# Fitting an antibody to the helices of ribosomal protein uS15

A helical surface that mixes greasy and polar side chains poses an awkward chemical problem. A binder gains by covering the hydrophobic parts, but any polar group it buries along the way loses water and needs a new partner. Our site on uS15, a bacterial small ribosomal subunit protein, is such a surface, with leucine, valine and tyrosine set among serines, asparagines and charged residues.

The binder is an antibody Fv, a pair of heavy and light variable domains. All structures and binding outcomes here are computed predictions, not measurements.

Target sequence: MSLTKLEKEGVLSNFGSNKNSGSTETQVALISYQINKLQSHFLKNKKDYGGRRGLLKMVSQRKKLLSYLKKKCFSRYNSLLKKLSLRR

Starting design: VH: QVQLQQSGPRLVRPSQTLSLTCAISGDSISFGLVSWSWIRQSPSRGLEWLGRTSLNGDWTNEYAVSVKSRITVNPDTSRNQFTLQLNSVTPEDTALYYCARSSFGKPGALFDYWGQGTLVTVSS VL: QSALTQPASVSGSPGQSITISCTGTSSDIGRYNAVTWYQQHPDKAPKVLLYYKRGADSGVSSRFSGSKSGNTASLTISGLQAEDQADYHCSSGTSSGTVVFGGGTKLTVL

Structure prediction before any mutation:
């Protein structure tokens, strides 16, 4: 569920050193990495029902952060969707 | 757990095309925070990055200058795999070939998962 | 593409500390302040050992640490153990968007 220090640093490296580590883009990227990691886990461990609830929470949180970014700055929202290969 | 499984011929004649496949399990080739690379290793040259494919809106490729006139890396989303094609090989292309994932997208230099390696010999 | 320069071999006795250098240019190590170190045992693929970025490192063990000065990165292994005997590689991105590796260093534990 949680990311290792190495995983977190890797995700943050995609956004450069000049960005605040707590930025909306950074938070969405970290959650997206966690979602991908959990989805891969469920392909192997189909009976992990507790993990499914965690996944849904993360997807919901990402949706909230993306909605916030869209309202605040549409150009940053579009750039982030492209960078993470997300639709809409 | 992410696993990269390589396949392809081990012997290729000079001037032919070297073709290798890397099948991905436990991850999606379409994940936008990673890239998919081919890297080779020889005693004389050590590790040498050849090129990558990544999804950043669209599929894009980057290739090492040394091979960019001869190399193609292709994603295959339907089979969750990617391929290497290296044209017009010479004995200098004899090496142990790896596929690898970079967990940091492009242009990442952190390769966190590696295939098992395929030793390719280029000889007449 | 220019390769990063590493010593061909280093050796040390159990319990000692050793350092492996990785020298590049202002277009790679000097530009990005980021280096990845890999450990490779015989007949196995390389494995990420340490990621150094901007004065800090992230690794698998506190015995391994990284540093950088100018165009040279260094890997230090403290408390040397027999299982540390392996090949060690460094990598960096370049300003042209490519990746370069060092030539590799064979560590022998005496």
């Amino acid at each position: 569920m949680s990311l290792t220090k190495l995983e977190k640093e890797g995700v943050l490296s995609n956004f450069g050193s000049n960005k605040n580590s707590g930025s909306t883009e950074t938070q969405v990227a970290l959650i997206s990495y966690q979602i991908n990691k959990l989805q891969s886990h469920f392909l192997k461990n189909k009976k992990d029902y507790g993990g499914r609830r965690g996944l849904l929470k993360m997807v919901s949180q990402r949706k909230k952060l993306l909605s916030y970014l869209k309202k605040k700055c549409f150009s940053r929202y579009n750039s982030l969707l492209k960078k993470l290969s997300l639709r809409r | 757990q992410v696993q990269l499984q390589q396949s392809g011929p081990r012997l290729v004649r000079p001037s032919q095309t070297l073709s290798l496949t890397c099948a991905i399990s436990g991850d999606s080739i379409s994940f936008g925070l990673v890239s998919w690379s081919w890297i080779r290793q020889s005693p004389s040259r050590g590790l040498e990055w050849l090129g990558r494919t990544s999804l950043n809106g669209d599929w894009t490729n980057e290739y090492a200058v040394s091979v960019k006139s001869r190399i193609t890396v292709n994603p295959d989303t339907s089979r969750n795999q990617f391929t290497l094609q290296l044209n017009s090989v010479t004995p200098e292309d004899t090496a142990l070939y790896y596929c690898a994932r970079s967990s940091f997208g492009k242009p990442g230099a952190l390769f966190d998962y590696w295939g098992q390696g395929t030793l390719v010999t280029v000889s007449s | 593409q220019s390769a990063l320069t590493q010593p061909a071999s280093v050796s040390g006795s159990p319990g000692q500390s050793i350092t492996i250098s990785c020298t590049g240019t202002s277009s790679d190590i000097g530009r990005y302040n980021a280096v990845t170190w890999y450990q490779q045992h015989p007949d196995k693929a390389p494995k990420v050992l340490l990621y150094y970025k901007r004065g800090a490192d992230s690794g698998v063990s506190s015995r391994f640490s990284g540093s950088k000065s100018g165009n040279t990165a260094s890997l230090t292994i403290s408390g040397l153990q027999a299982e540390d005997q392996a090949d060690y590689h460094c990598s960096s991105g370049t300003s042209s968007g490519t990746v370069v590796f060092g030539g590799g260093t064979k560590l022998t534990v005496l």

Binder residues carry H: for the heavy chain or L: for the light chain, and target residues have no prefix. Numbering runs sequentially along each chain rather than following an antibody scheme.

In the starting model, the binding loop CDR-H1 lies against the helix bearing Tyr33 and Asn36, CDR-H2 meets Lys82 and Ser85, and CDR-H3 reaches Leu6, Gly10, Asn14 and Tyr33. The light chain covers Lys5, Leu6 and Glu9. Each round modifies the incumbent, the best design so far, and only an improvement is carried forward.

## Round 1: An arginine in CDR-H3

Does H:Arg101→Tyr leave the antibody binding better or worse than the incumbent?

Prediction: Worse. The arginine hydrogen-bonds to Tyr33, while the variant cannot be placed reliably on the target. A rigid phenol probably cannot reproduce the reach and bonding geometry of arginine.

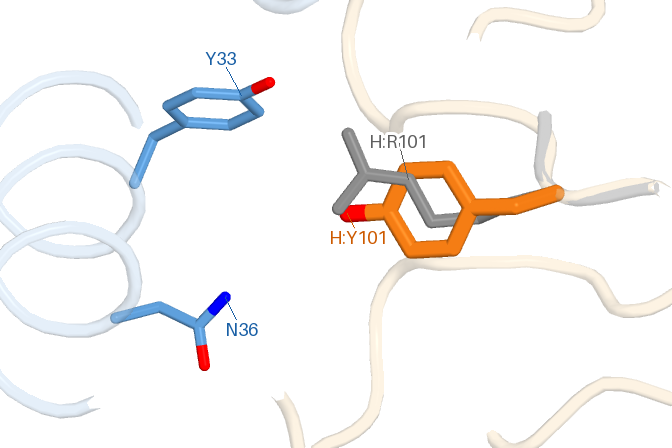
H:Arg101→Tyr laid onto the earlier design's pose, with the old side chain gray, the new one orange, and target residues Tyr33 and Asn36 blue. Throughout, dashed lines are the polar contacts of just the one model drawn; only those that persist from model to model count as bonds in the text.

## Round 2: A hydroxyl in CDR-H1

Should H:Phe31→Tyr count as a gain-of-binding variant?

Prediction: No, it loses binding. The phenylalanine rests against Ser32, Tyr33 and Asn36, and with tyrosine the binding arrangement becomes uncertain. Only a hydroxyl separates these side chains, so the spot may lack either room or a polar partner for it.

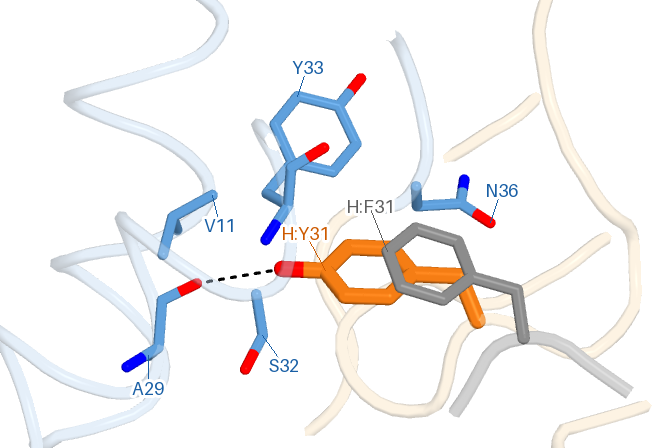
H:Phe31→Tyr with target residues including Ser32, Tyr33 and Asn36.

## Round 3: A glycine in CDR-H1

If we swap in H:Gly32→Asn, does the antibody hold the target any differently?

Prediction: Yes, its hold weakens. The glycine only grazes Lys83, Leu84 and Ser85, and the variant gives no dependable pose. Such faint contacts do not explain the loss, though the loop may need glycine's small size or backbone freedom.

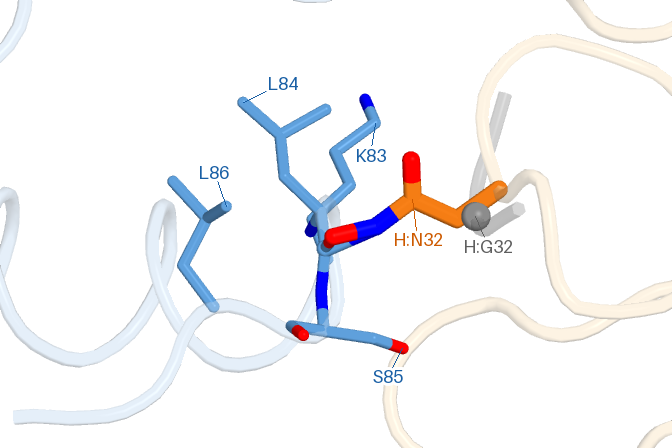
H:Gly32→Asn with target residues Lys83, Leu84, Ser85 and Leu86.

## Round 4: Aromatic to aliphatic

Does H:Phe31→Leu do anything to binding at all?

Prediction: Yes, it weakens it. The ring's packing against Ser32, Tyr33 and Asn36 gives way to an uncertain placement. Since leucine is also hydrophobic and tyrosine is also aromatic, the position seems to want a side chain that is both flat and nonpolar.

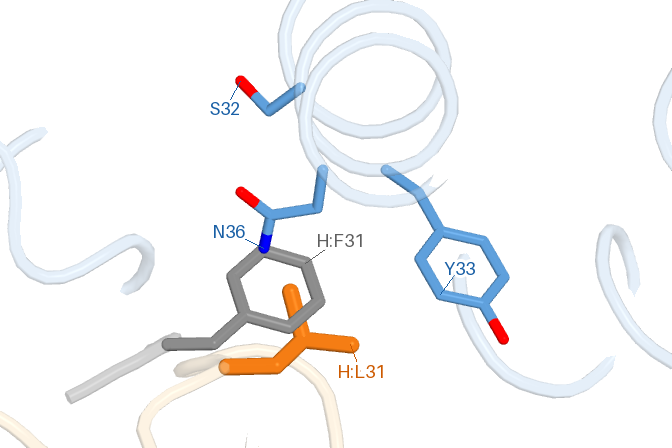
H:Phe31→Leu with target residues Ser32, Tyr33 and Asn36.

## Round 5: Neighboring charges in CDR-L2

Is binding better or worse with L:Lys53→Thr + L:Arg54→Tyr?

Prediction: Worse. In the incumbent, the lysine brushes Ser13 and the arginine brushes Ser17. The variant's contacts are too uncertain to read. Removing positive charge could matter, but this pair alone cannot tell us which substitution is responsible.

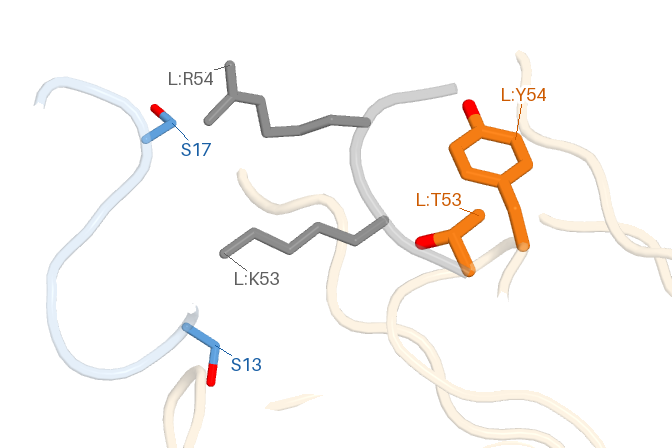
L:Lys53→Thr + L:Arg54→Tyr laid onto the earlier design's pose, with target residues Ser13 and Ser17.

## Round 6: Rings in CDR-H1 and CDR-H2

Is H:Asp27→Tyr + H:Leu55→His a gain-of-binding variant?

Prediction: No, binding drops. H:Asp27 hydrogen-bonds to Asn36, while H:Leu55 lies against Ser85 and bonds to it through the binder's backbone. With both replaced, no clear pose emerges, and disruption at either spot could account for the loss.

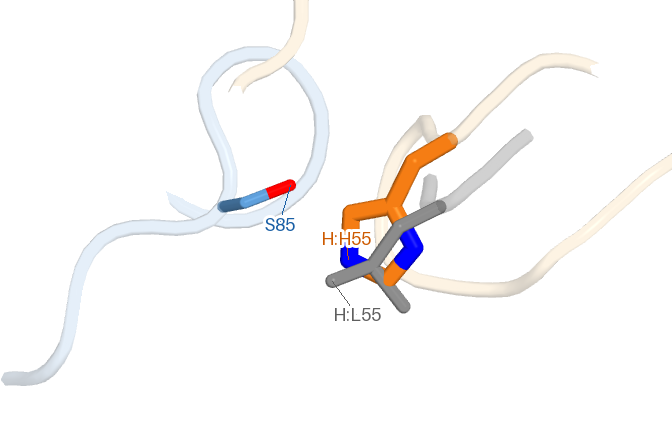
H:Leu55→His, one of the paired substitutions, with target residue Ser85.

## Round 7: An asparagine in CDR-H2

With H:Asn56→Tyr in place, does the antibody's grip change?

Prediction: Yes, it loosens. The asparagine makes only glancing contact with Lys82 and Lys83, and the variant has no trustworthy placement. The contacts leave the cause open, although a bulky ring may be hard to fit here.

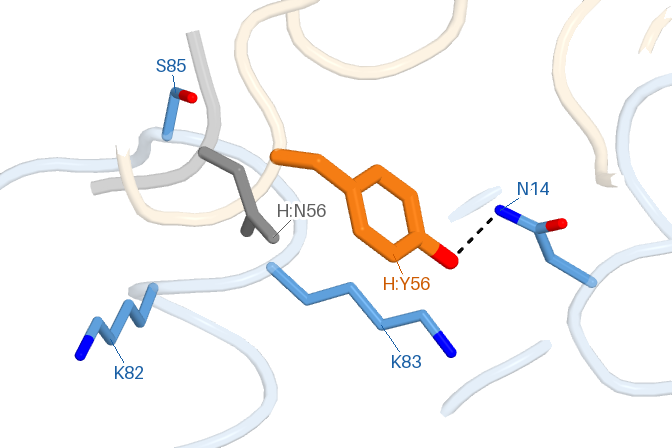
H:Asn56→Tyr with target residues Asn14, Lys82, Lys83 and Ser85.

## Round 8: Charge to amide

Does L:Arg54→Gln have any effect on binding?

Prediction: Not really, it is neutral. A faint contact with Ser17 becomes a faint contact with Asn18. The positive charge here appears dispensable, but without a gain the starting design remains the incumbent.

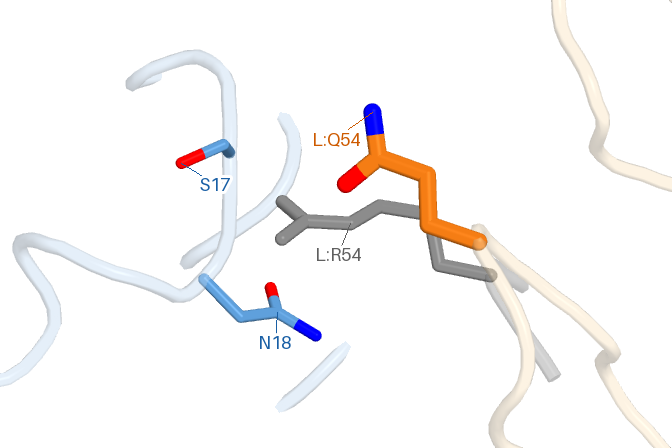
L:Arg54→Gln with target residues Ser17 and Asn18.

## Round 9: A serine in CDR-H3

Does H:Ser103→Phe bind better or worse than the incumbent?

Prediction: Better. Serine hardly reaches Tyr33, whereas phenylalanine packs against Glu7, Gly10, Val11 and Tyr33, spanning neighboring helices. Because Gly10 has no side chain, it plausibly leaves a hollow where the ring can bury nonpolar surface. The substitution is carried forward.

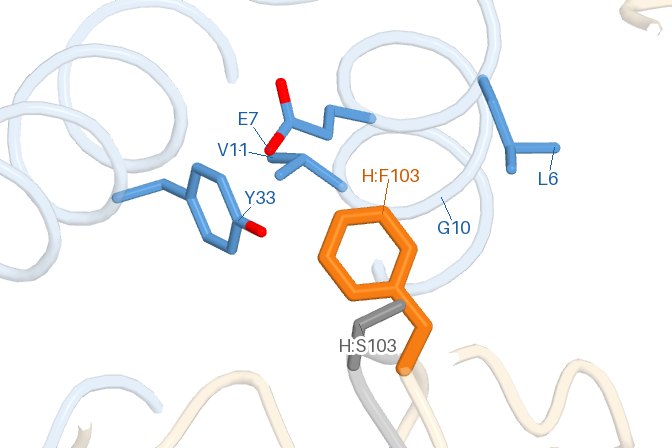
H:Ser103→Phe with target residues Leu6, Glu7, Gly10, Val11 and Tyr33.

## Round 10: A pair of valines

Should H:Leu33→Val + H:Phe104→Val be considered a gain in binding?

Prediction: No, it loses a great deal. In the incumbent, H:Leu33 nestles among Val11, Asn14, Ala29, Tyr33 and Leu84, while H:Phe104 only skims Ser13 and Asn14. The variant cannot be positioned with confidence. Shortening the well-packed leucine is the likelier cause, but neither substitution is tested alone.

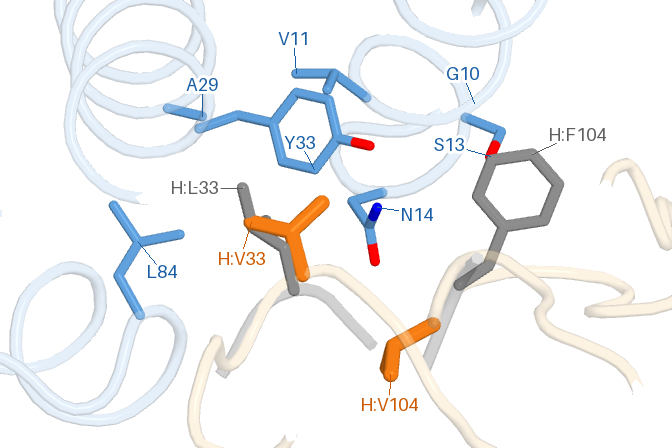
H:Leu33→Val + H:Phe104→Val with target residues including Val11, Asn14, Ala29, Tyr33 and Leu84.

## Round 11: Ring to methyl

If we swap in H:Phe103→Ala, does the antibody hold on any differently?

Prediction: Yes, it holds less well. Alanine removes the ring that covers Glu7, Gly10, Val11 and Tyr33, and the pose becomes doubtful. Both serine and alanine trail phenylalanine, which suggests that filling this space matters more than simply being nonpolar.

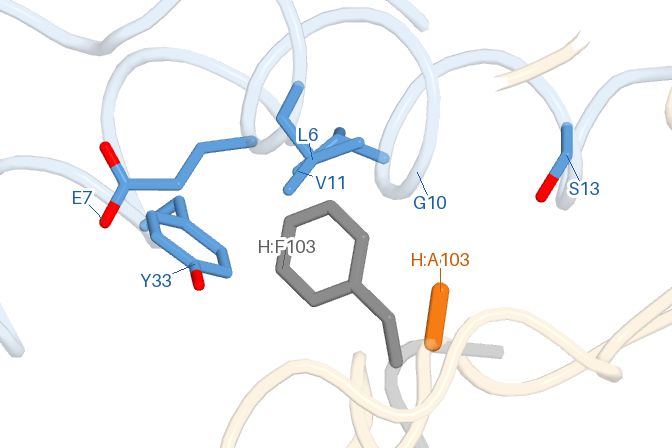
H:Phe103→Ala with target residues including Glu7, Gly10, Val11 and Tyr33.

## Round 12: A glycine in CDR-H2

Does H:Gly57→Tyr do anything to binding?

Prediction: Yes, it weakens it. Glycine forms a backbone-to-backbone hydrogen bond with Lys82, and tyrosine trades that bond for packing against the same residue. Glycine may permit a loop shape that aligns the backbones, which seems worth more than the ring's contact.

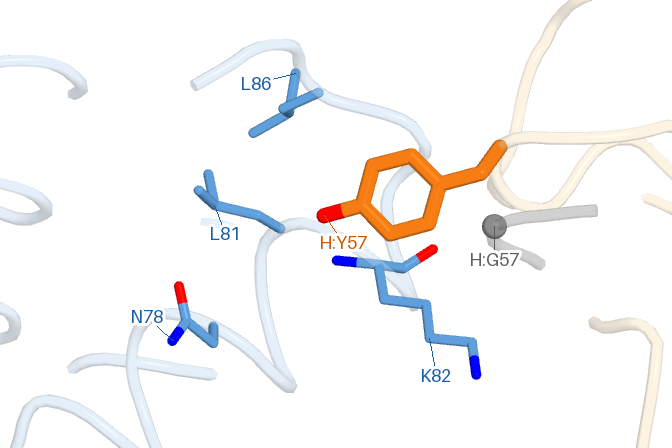
H:Gly57→Tyr with target residues Asn78, Leu81, Lys82 and Leu86.

## Round 13: One substitution in each chain

Does H:Phe31→Ser + L:Ser58→Met leave binding better or worse?

Prediction: Worse. H:Ser31 keeps only a light touch on Asn36, giving up the ring's packing against Ser32, Tyr33 and Asn36. L:Met58 lies against Glu9, whereas the serine it replaces meets Lys5 and Leu6. The loss fits the earlier sensitivity of H:Phe31, although the methionine may contribute too.

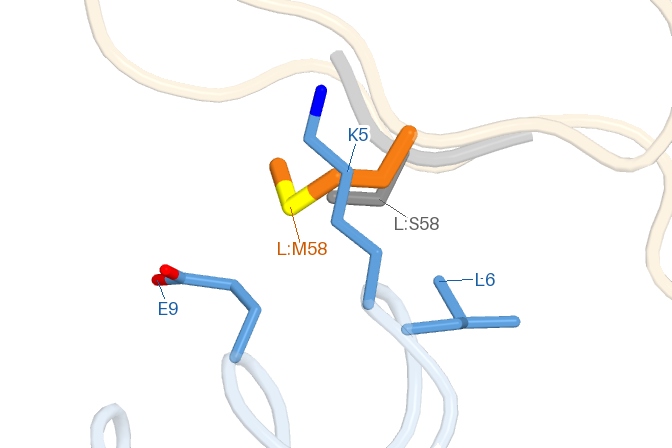
L:Ser58→Met, one of the paired substitutions, with target residues Lys5, Leu6 and Glu9.

## Round 14: One positive charge for another

Does L:Lys53→Arg qualify as a gain-of-binding variant?

Prediction: Yes, it gains binding. Lysine merely grazes Ser13 and Gly16, but arginine forms a salt bridge with Glu9 and a hydrogen bond to the backbone of Gly16. The charge is unchanged, so the benefit probably comes from arginine's broad guanidinium group, which can engage several acceptors at once. This variant becomes the incumbent.

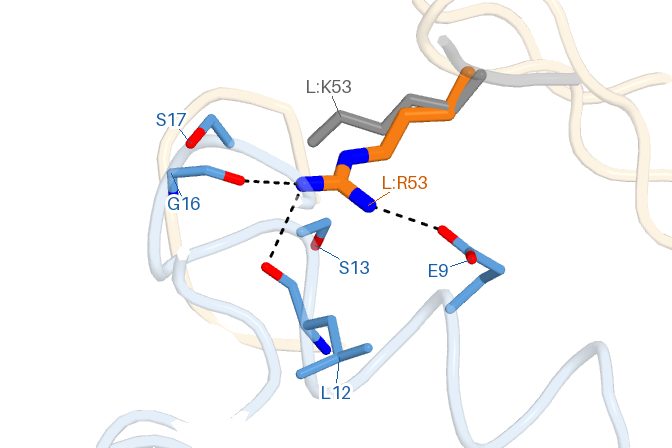
L:Lys53→Arg with target residues Glu9, Leu12, Ser13, Gly16 and Ser17.

## Round 15: A charge in CDR-H2

If we introduce H:Leu55→Arg, does the hold on the target change?

Prediction: Not really, it is about the same. The binder's backbone hydrogen bond to Ser85 survives, while packing on that residue is lost and the new positive charge sits near Arg87. The backbone bond may matter more here than the side chain does. Leucine stays.

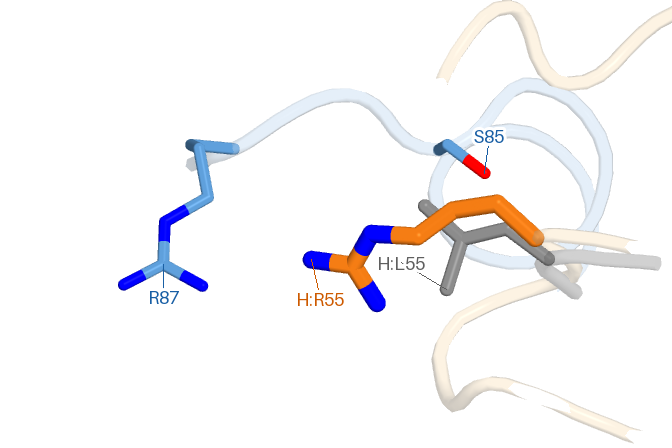
H:Leu55→Arg with target residues Ser85 and Arg87.

## Round 16: Two positions in CDR-H3

Does H:Phe103→Leu + H:Gly105→Arg affect binding at all?

Prediction: Yes, it weakens it. H:Leu103 still covers Gly10 and Tyr33 but loses Val11. H:Arg105, replacing a glycine that just reaches Asn14, packs against Lys83. Both new residues bond to Asn14 through their backbones, while H:Phe104 loses its own bond to Asn14 and settles against Ser13. The new contacts may not repay the loss of the ring, but the substitutions' effects cannot be separated.

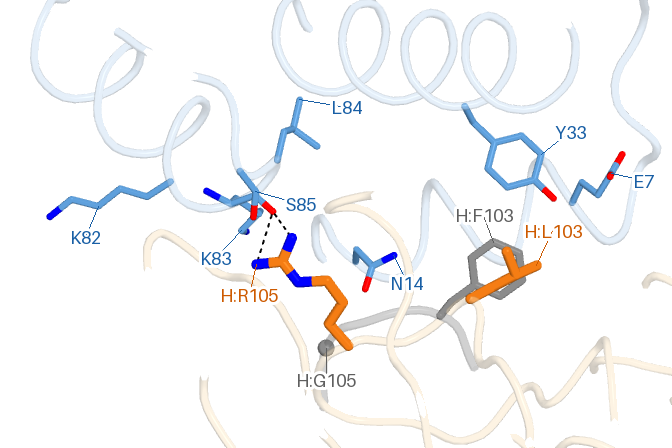
H:Phe103→Leu + H:Gly105→Arg with target residues including Asn14, Tyr33 and Lys83.

## Round 17: One glycine out, another in

Is the antibody better or worse at binding with H:Gly26→Ser + H:Phe104→Gly?

Prediction: Better. H:Gly26 scarcely contacts Ser40 in the incumbent, and serine restores a backbone hydrogen bond seen in the starting model. Meanwhile, H:Gly104 gives up the backbone bond to Asn14 and keeps only a slight contact. Serine might steady CDR-H1, or glycine might let CDR-H3 relax, so neither earns the credit alone. Both are carried forward.

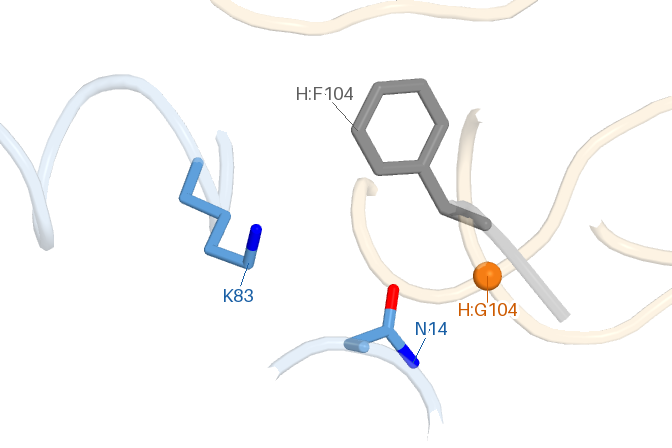
H:Phe104→Gly, one of the paired substitutions, with target residues Asn14 and Lys83.

## Round 18: A ring in CDR-L2

Should L:Arg54→Tyr be considered a gain-of-binding variant?

Prediction: No, binding is about equal. Arginine now lies along Ser17, Asn18 and Lys19, whereas tyrosine packs only against Ser17. As with glutamine, the position appears tolerant, and arginine stays. This hints that L:Lys53→Thr drives the loss in round 5, although the surrounding design differs.

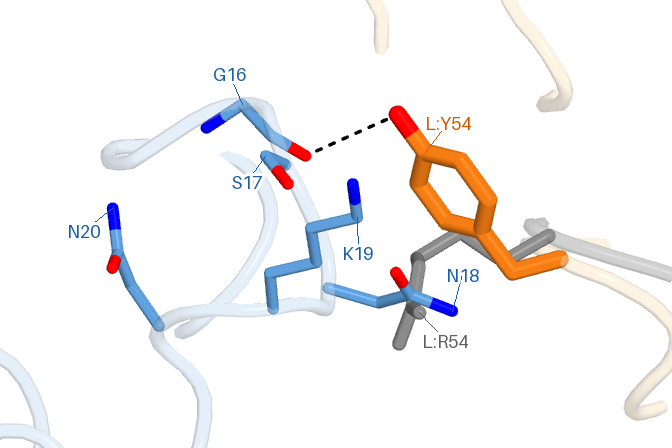
L:Arg54→Tyr with target residues Gly16, Ser17, Asn18, Lys19 and Asn20.

## The resulting design

The best design is the round 17 variant, which carries H:Gly26→Ser + H:Ser103→Phe + H:Phe104→Gly + L:Lys53→Arg. It is predicted to bind far better than the start, with moderate confidence in the modelled interface.

Final design: VH: QVQLQQSGPRLVRPSQTLSLTCAISSDSISFGLVSWSWIRQSPSRGLEWLGRTSLNGDWTNEYAVSVKSRITVNPDTSRNQFTLQLNSVTPEDTALYYCARSFGGKPGALFDYWGQGTLVTVSS VL: QSALTQPASVSGSPGQSITISCTGTSSDIGRYNAVTWYQQHPDKAPKVLLYYRRGADSGVSSRFSGSKSGNTASLTISGLQAEDQADYHCSSGTSSGTVVFGGGTKLTVL

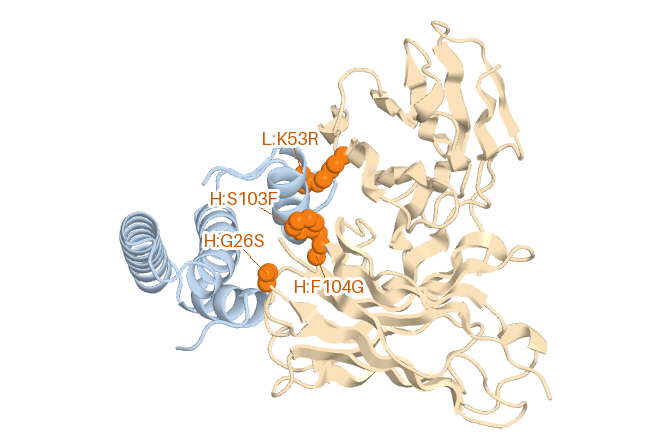
The whole final complex, with the target pale blue, the binder pale orange, and side chains that differ from the start as orange spheres.

## What this target wants

The predictions favor a hydrophobic cluster around the target's Tyr33, built from H:Phe31, H:Leu33 and H:Phe103. Phenylalanine leads every alternative tried at H:31 and H:103, while the case for leucine at H:33 rests on its packing and a paired substitution.

Around that cluster, they favor polar groups with suitable reach: H:Arg101 bonding to Tyr33, and L:Arg53 linking Glu9 with the backbone of Leu12 and Gly16. The final model also has H:Asp27 bonding to Asn36, H:Asn56 bonding to the backbone of Lys83, and L:Tyr51 and L:Ser58 covering Leu6. Backbone hydrogen bonds from H:Ser26, H:Leu55, H:Gly57 and H:Gly105 add to the rim, and H:Ser26 is favored together with H:Gly104.

The predictions disfavor shrinking the central hydrophobic side chains, adding a hydroxyl to H:Phe31, or adding bulk at H:Gly32, H:Asn56 or H:Gly57. They leave more freedom at L:54, which accepts glutamine or tyrosine, and at H:55, which accepts arginine, with little change in computed binding.